# Minibinder design against a STAS domain-containing protein from Bacillaceae

Target sequence: MIYSFGEKEKERLILNPTIKINQFDGNQLFVIEGKLSYGRTQSIKEVLIEAIDHESPAYVFDLTELKAIDSTGMGLFVTFLKYIENEKQVHLIIQKGFIKELFHIAKLDQLFIISENIEDCKGESG

Starting binder sequence: MDFDKIFKEFRRNLRKLLRNNPDAAEAIDLDDDDDDDDEDSAASLARAYSKGFRRALKENEFLRFKAAQ

The two are predicted to dock like this:
């Protein structure tokens, strides 16, 4: 359990983007910052898939500090869904702006619960 | 969900978005310099970005079935 040292304890040193793995309201939380682009997406994919807590009831991606994303980066989230159970929800926290509009025009709001505030994904999760 | 229809709409909407927000092109990170054409830069960016997106959607056809529920 390399990521149970508390929130904001250790950043993975995957140079641009930065990934932090935490928990929020009983759900596994991934915080992604910087650029999620080709060349870095493959290594990030492997880290995320390896880190999946299959006992987590849902998953949260905090993308509020994401600065740039390409098509491969957007596909990463779709690929993530292949590695979890169908009934589990995945929340994407994206600030109002261009990147949020990219996800909407890609119709990813039909696969994910997209919110502007992480508090919006709170529920009575056990 | 019809991914072919979504791909066409994505390309069209992305081109409009880039035309209306020229500064937003920095938020789209293309791995190559596909601006070697003298064509409309927004159309070129939308085409290149959409091509990778289409490939990702085709690899995840299972999710098309899931989204149709």
């Amino acid at each position: 359990m390399i990521y149970s040292f508390g929130e904001k304890e250790k950043e993975r040193l995957i140079l641009n983007p930065t990934i932090k793995i935490n928990q929020f309201d009983g759900n596994q939380l991934f915080v992604i910052e910087g650029k999620l682009s080709y060349g870095r997406t493959q290594s990030i994919k492997e880290v995320l898939i390896e880190a999946i807590d299959h006992e987590s009831p849902a998953y949260v991606f905090d993308l509020t500090e994401l600065k740039a994303i390409d098509s491969t980066g957007m596909g990463l989230f779709v690929t993530f869904l292949k590695y979890i159970e169908n009934e589990k929800q995945v929340h994407l926290i994206i600030q109002k702006g261009f990147i949020k509009e990219l996800f909407h025009i890609a119709k990813l709001d039909q696969l994910f619960i997209i919110s502007e505030n992480i508090e919006d994904c709170k529920g009575e999760s056990g | 969900m019809d991914f072919d229809k979504i791909f066409k709409e994505f390309r069209r909407n992305l081109r409009k978005l880039l035309r209306n927000n020229p500064d937003a092109a920095e938020a789209i990170d293309l791995d190559d310099d596909d601006d070697d054409d003298d064509e409309d830069s927004a159309a070129s960016l939308a085409r290149a970005y959409s091509k990778g997106f289409r490939r990702a959607l085709k690899e995840n056809e299972f999710l098309r079935f899931k989204a149709a529920q």

All structures and mutation effects described here come from computation, not from experiment.

## 1. I28L

Predicted affinity rises with I28L, in the binder's second helix, and the mutation is kept. The starting design cannot be placed reliably on the target, whereas L28 settles against target F98 and L102. Leucine branches farther from the backbone than isoleucine, which may suit both the helix and this hydrophobic patch.

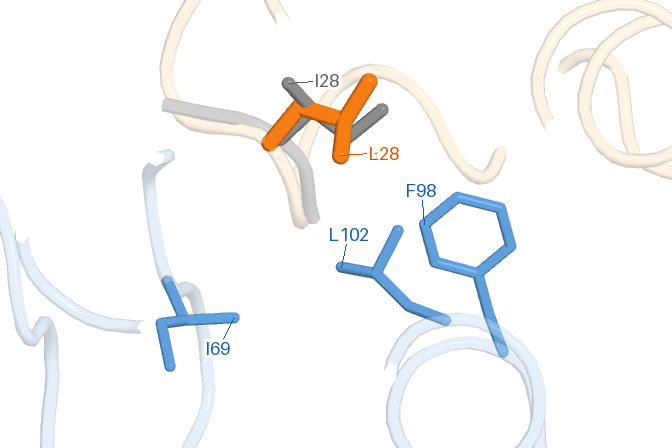
I28L near target I69, F98 and L102, with the old side chain gray, the new one orange and target residues blue. Throughout, dashed lines are the polar contacts of just the one model drawn; the text counts only contacts that most of the models share.

## 2. E9Y, E26Y, D29N

Together, E9Y, E26Y and D29N lower predicted affinity and are dropped. Binder E9 and E26 only graze target K107 and A68, while the loop residue D29 hydrogen-bonds to target S37. The mutant has no dependable placement. Weakening that bond could contribute, but three negative charges disappear at once and the cause is not isolated.

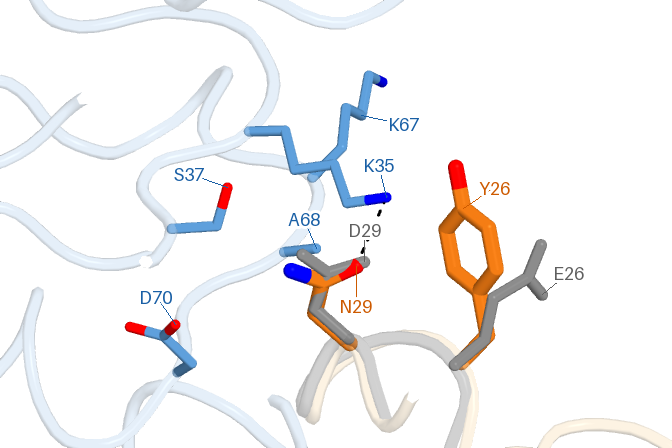
D29N and E26Y with target K35, S37, K67, A68 and D70.

## 3. L28Q

With L28Q, predicted affinity falls, so leucine stays. The fit against target F98 and L102 gives way to an uncertain binding mode. A polar amide probably suits this greasy patch poorly, and since isoleucine also fares worse than leucine, shape seems to matter too.

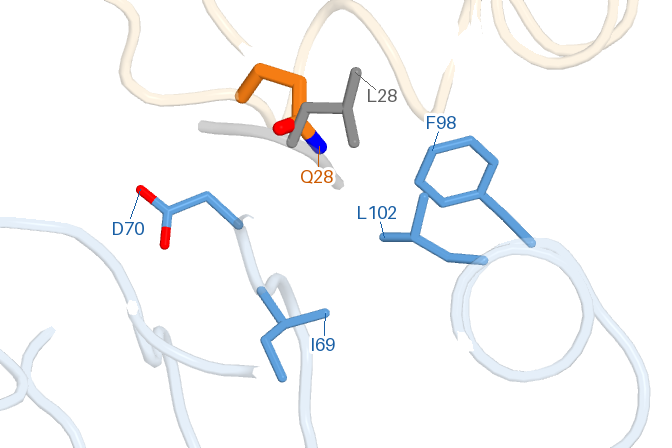
L28Q beside target I69, D70, F98 and L102.

## 4. I6Y

I6Y, in the first helix, raises predicted affinity sharply and is carried forward. I6 makes no lasting contact, but the longer tyrosine lies against target A106 and K107 and hydrogen-bonds to the A106 backbone. Binder F65 also gains contact with target L111. A ring tipped with a hydroxyl appears well suited to this helix end, where backbone groups are available.

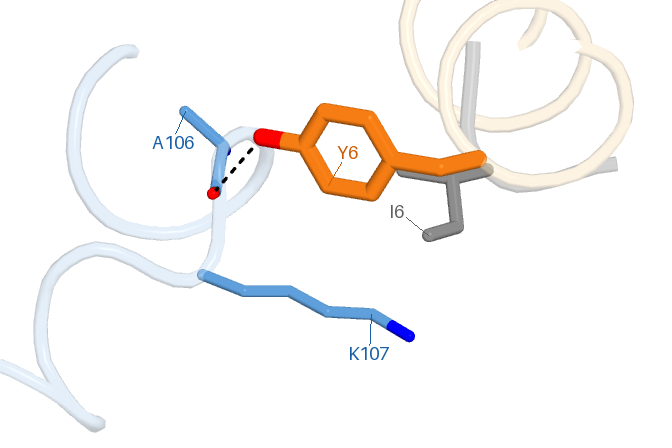
I6Y next to target A106 and K107.

## 5. K8R, A27L, Y49F

Predicted affinity is essentially unchanged by K8R, A27L and Y49F, which are not adopted. Binder position 8 stays off the interface, and position 27 keeps its backbone hydrogen bond with target I69 and its contact with F98.

In the third helix, F49 loses tyrosine's hydrogen bonds to the backbone of target I69, D70 and S71, yet still rests against D70, S71, M74 and L102. The ring may matter more than the hydroxyl, although the other mutations could mask a loss.

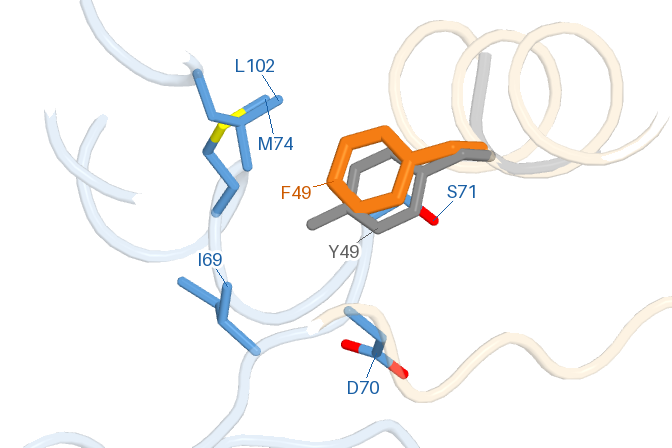
Y49F among target I69, D70, S71, M74 and L102.

## 6. L17N, Y49N, F65W

The mutant carrying L17N, Y49N and F65W shows a large fall in predicted affinity and is discarded. Beforehand, binder L17 meets target F98 and E101, Y49 sits between the target's I69 loop and L102, and F65 meets target K107 and L111. Afterwards no reliable complex emerges. Small, polar asparagines plausibly leave hydrophobic surface uncovered, though the bulkier W65 may share the blame.

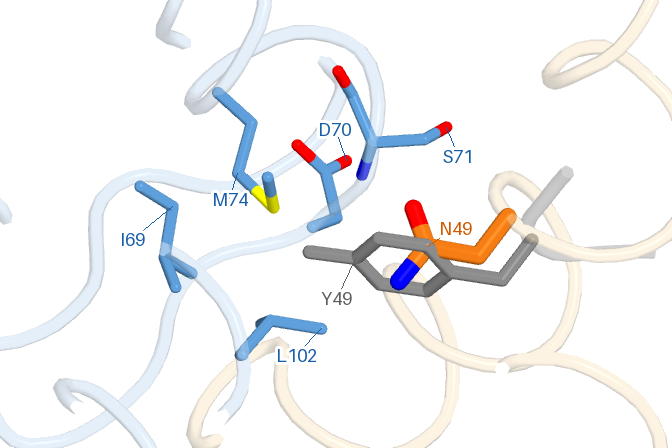
Y49N laid onto the earlier design's pose, with target I69, D70, S71, M74 and L102.

## 7. F10V, N21V, F53N

Predicted affinity falls steeply with F10V, N21V and F53N, and none is kept. Binder F10 covers target L102, I105 and A106, and F53 covers target M74, G75 and A106, while N21 only brushes target F98. The mutant's position on the target is unresolved, most likely because removing both rings hollows out the hydrophobic center of the interface.

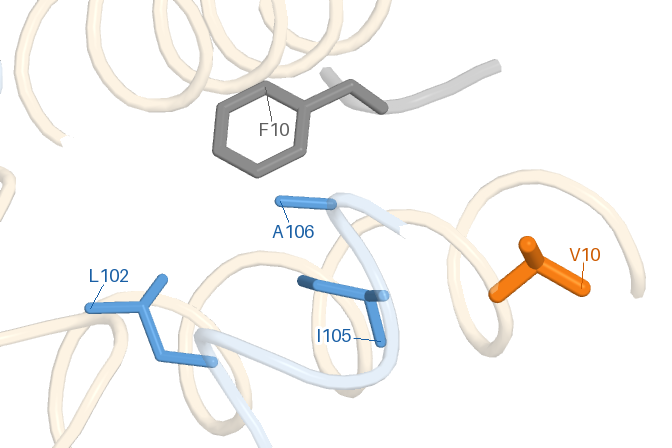
F10V superimposed on the earlier design's pose, with target L102, I105 and A106.

## 8. F10L, L17I, E61D

Combining F10L, L17I and E61D makes predicted affinity fall, so the best design so far stands. L10 no longer reaches target L102, I17 trades target F98 for I105, and the shorter D61 keeps target K82 but loses V78. Binder L18, Y49 and F53 also shed contacts, and binder D29 ends up near the like-charged target D70. These conservative swaps seem to loosen the fit collectively.

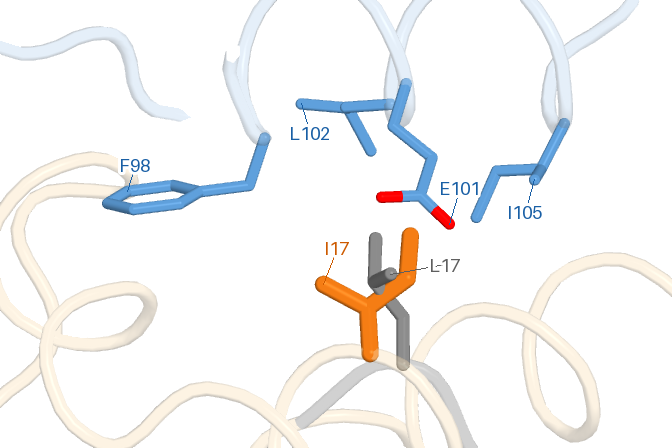
L17I with target F98, E101, L102 and I105.

## 9. L57D

L57D causes a large drop in predicted affinity and is rejected. Binder L57, in the loop after the third helix, leans on target V78, and with aspartate the complex cannot be modelled with confidence. A carboxylate is probably costly beside this nonpolar surface, and it may also disturb the binder's own fold.

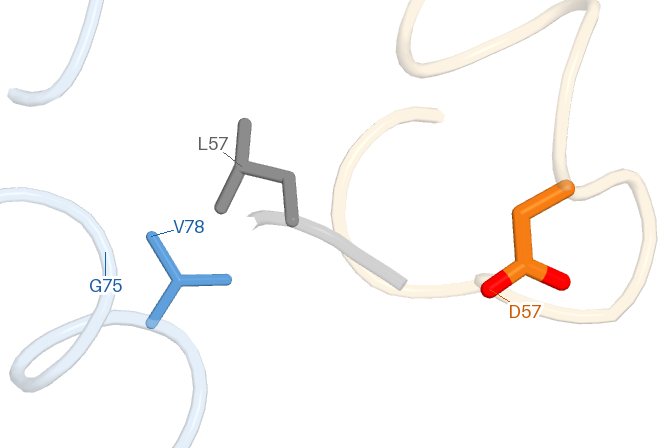
L57D laid onto the earlier design's pose, near target G75 and V78.

## 10. L14Y, L17W, R64I

With L14Y, L17W and R64I, predicted affinity falls a long way, and the mutant is set aside. Binder L14 touches target I105, L17 touches target F98 and E101, and R64, in the fourth helix, hydrogen-bonds to target N86 and the L81 backbone. The mutant finds no convincing placement. The larger rings may crowd the target helix, and isoleucine cannot supply arginine's side-chain bonds.

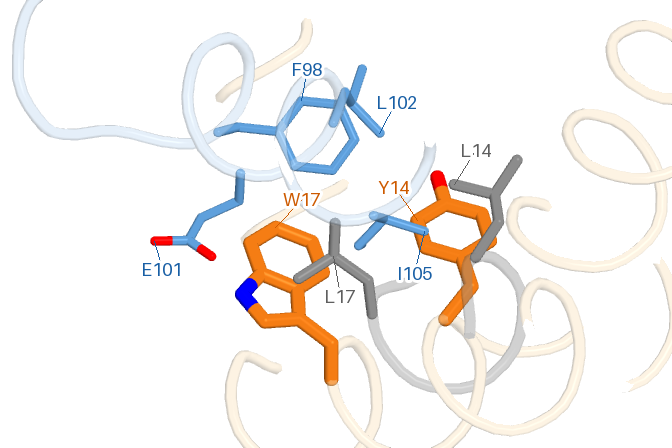
L17W and L14Y facing target F98, E101, L102 and I105.

## 11. F53V

Predicted affinity falls for F53V, and it is not retained. Phenylalanine spans target M74, G75 and A106, whereas valine meets only S71. Binder F62 also replaces L57 against target V78. Since valine is still hydrophobic, the loss points to a need for size and reach at this position.

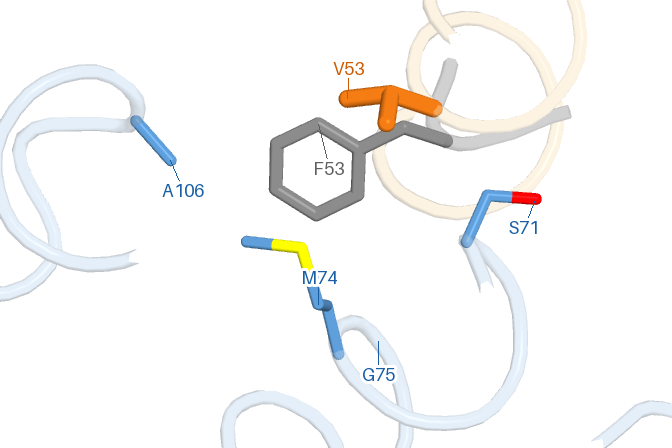
F53V with target S71, M74, G75 and A106.

## 12. A27Q, F53W, A56E

A27Q, F53W and A56E together raise predicted affinity, giving a new best design so far. Q27 keeps alanine's contacts with target I69 and F98. W53 holds target M74 and A106 and extends to L108 in place of G75, while E56 turns a glancing contact into a hydrogen bond with target T72. Fuller packing and the new bond could each help, apparently outweighing the contacts that binder L57 and F65 lose.

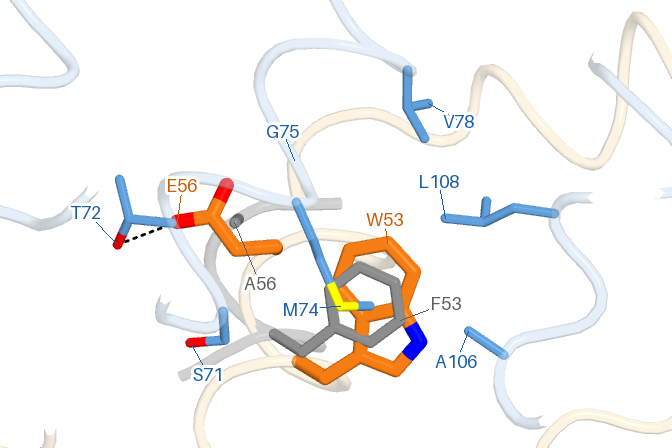
F53W and A56E with target S71, T72, M74, G75, V78, A106 and L108.

## 13. K66F

K66F, in the binder's tail, leaves predicted affinity about level, and lysine is retained. K66 lies against target N86 and L111, and F66 against K107 and L111. Binder F65 regains target L111 while binder N60 loses target V78, so contacts seem to be exchanged without net benefit.

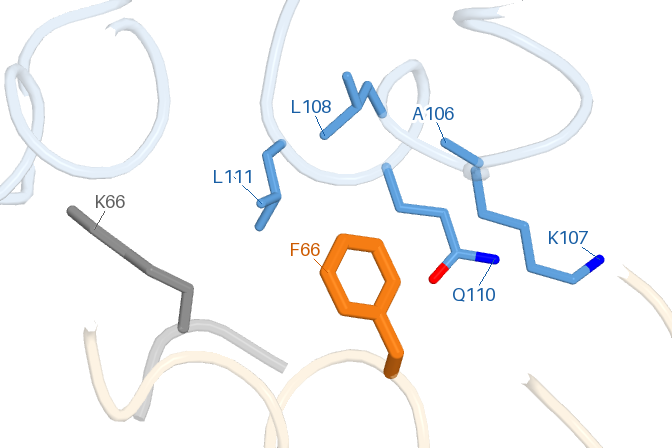
K66F with the old binder laid onto the new pose, near target A106, K107, L108, Q110 and L111.

## 14. D2T, R15L, D34K

Predicted affinity rises with D2T, R15L and D34K, and all three are carried forward. None of these positions engages the target consistently, before or after. Elsewhere, binder M1 and F65 pick up target K107, and binder E61 meets target V78 as N60 lets go of target V78 and T79. The contacts do not clearly explain the gain, which may come indirectly from the binder's charge or conformation.

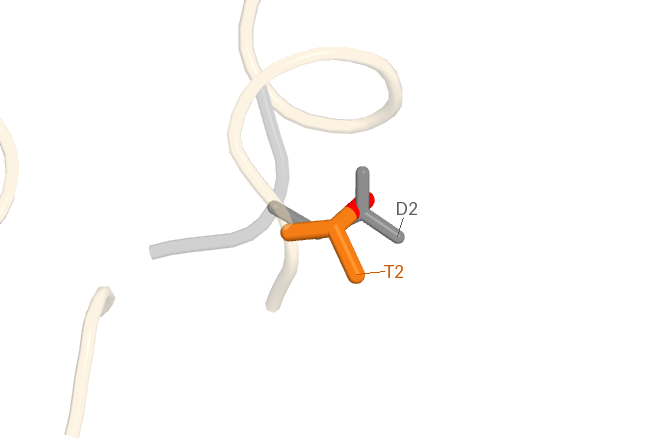
D2T, with no target residue close enough to be drawn.

## 15. Q27L, Y49Q, G52T

The combination Q27L, Y49Q and G52T lowers predicted affinity and is dropped. L27 preserves the contacts with target I69 and F98, and T52 sits more firmly against target S71. Q49 hydrogen-bonds to S71 but gives up the ring's packing, including that with target M74 and L102. Binder K66 and A67 also lose their hold on target Q110 and K107. Given how mutant 5 tolerates F49, the missing ring is a likely cause.

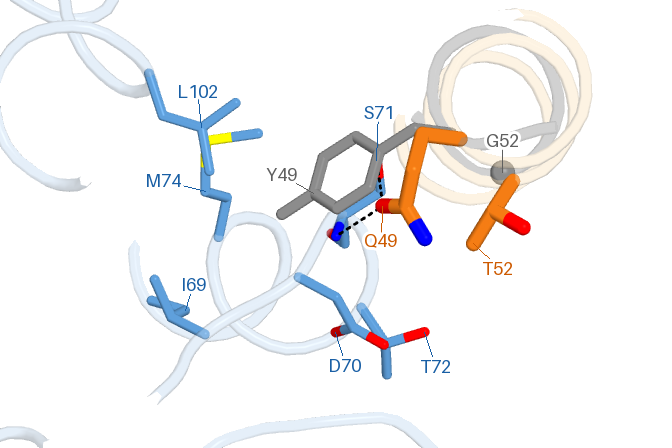
Y49Q and G52T with target I69, D70, S71, T72, M74 and L102.

## 16. L18I

Predicted affinity holds steady with L18I, and leucine remains. Isoleucine loses the contact with target F98, while binder L17 and L28 gain contact with target L102. Neighboring side chains may be compensating for a small loss at the edge of the patch.

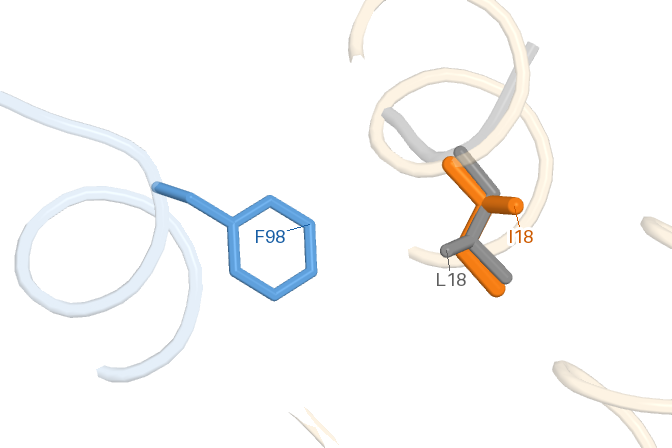
L18I beside target F98.

## 17. K66F

Applied to the current best design so far, K66F makes predicted affinity fall and is not kept. Here K66 forms a backbone hydrogen bond to target Q110, which disappears as F66 settles against target K107 and L111. Binder F65 and A67 lose K107 as well. The same mutation is neutral in mutant 13, so its cost probably depends on how the tail is already arranged.

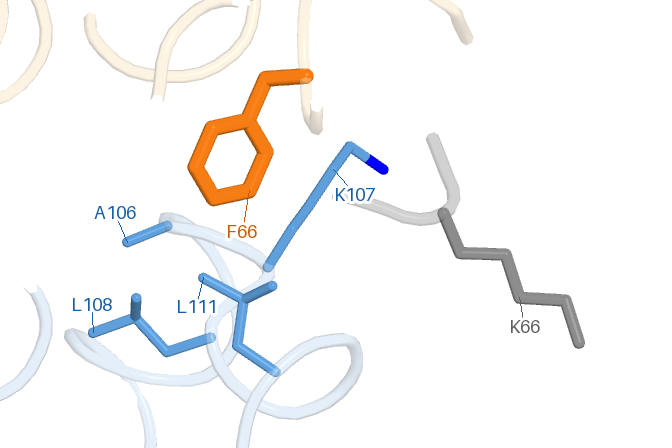
K66F near target A106, K107, L108 and L111, with the old binder superimposed on the new pose.

## 18. F10Y

F10Y lowers predicted affinity and is rejected. Tyrosine keeps target I105 and A106 but loses L102, and binder Y49 loses its packing with target I69. The added hydroxyl gains no hydrogen bond with the target and probably sits poorly in this nonpolar site.

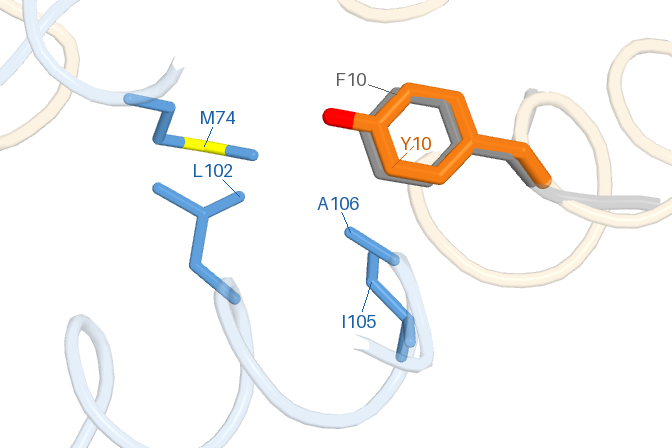
F10Y with target M74, L102, I105 and A106.

## What the target wants from a binder

The best design overall is mutant 14, which carries D2T, I6Y, R15L, A27Q, I28L, D34K, F53W and A56E. Its modelled interface is confident, and its predicted affinity is far above that of the start.

Final binder sequence: MTFDKYFKEFRRNLLKLLRNNPDAAEQLDLDDDKDDDDEDSAASLARAYSKGWRRELKENEFLRFKAAQ

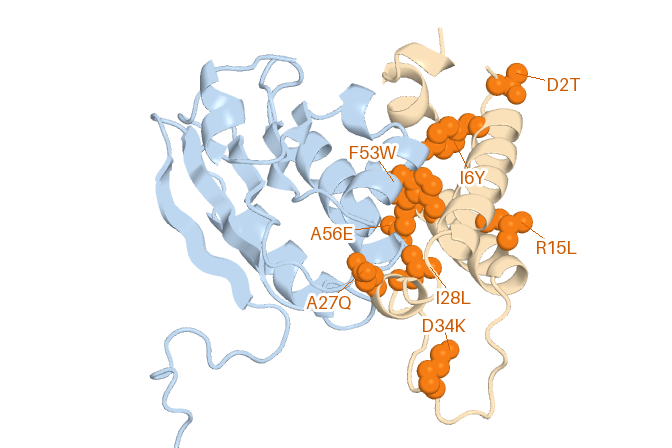
The whole final complex, with the target pale blue, the binder pale orange and side chains that differ from the start as orange spheres.

The predictions favor close hydrophobic coverage of two target helices, one bearing F98, L102, I105 and A106 and the other M74, G75 and V78. On the binder, this means phenylalanine at 10, leucine at 28 and 57, and large aromatic rings at 49 and 53. Leucines at 14 and 17 complete the surface, although they are only varied alongside other mutations.

Around that core, the models favor polar groups with a specific partner. Binder Y6 bonds to the backbone of target A106 and gives the largest single-mutation gain. Binder Y49 and the Q27 backbone bond to the target's I69 loop, binder D29 to target S37, and the binder's tail backbone to target Q110.

The predictions argue against shrinking the central rings, adding a hydroxyl at binder position 10, or putting polar or charged side chains in place of binder L28 and L57. Extra bulk at 14 and 17 is also suspect, and an aromatic at 66 brings no predicted benefit.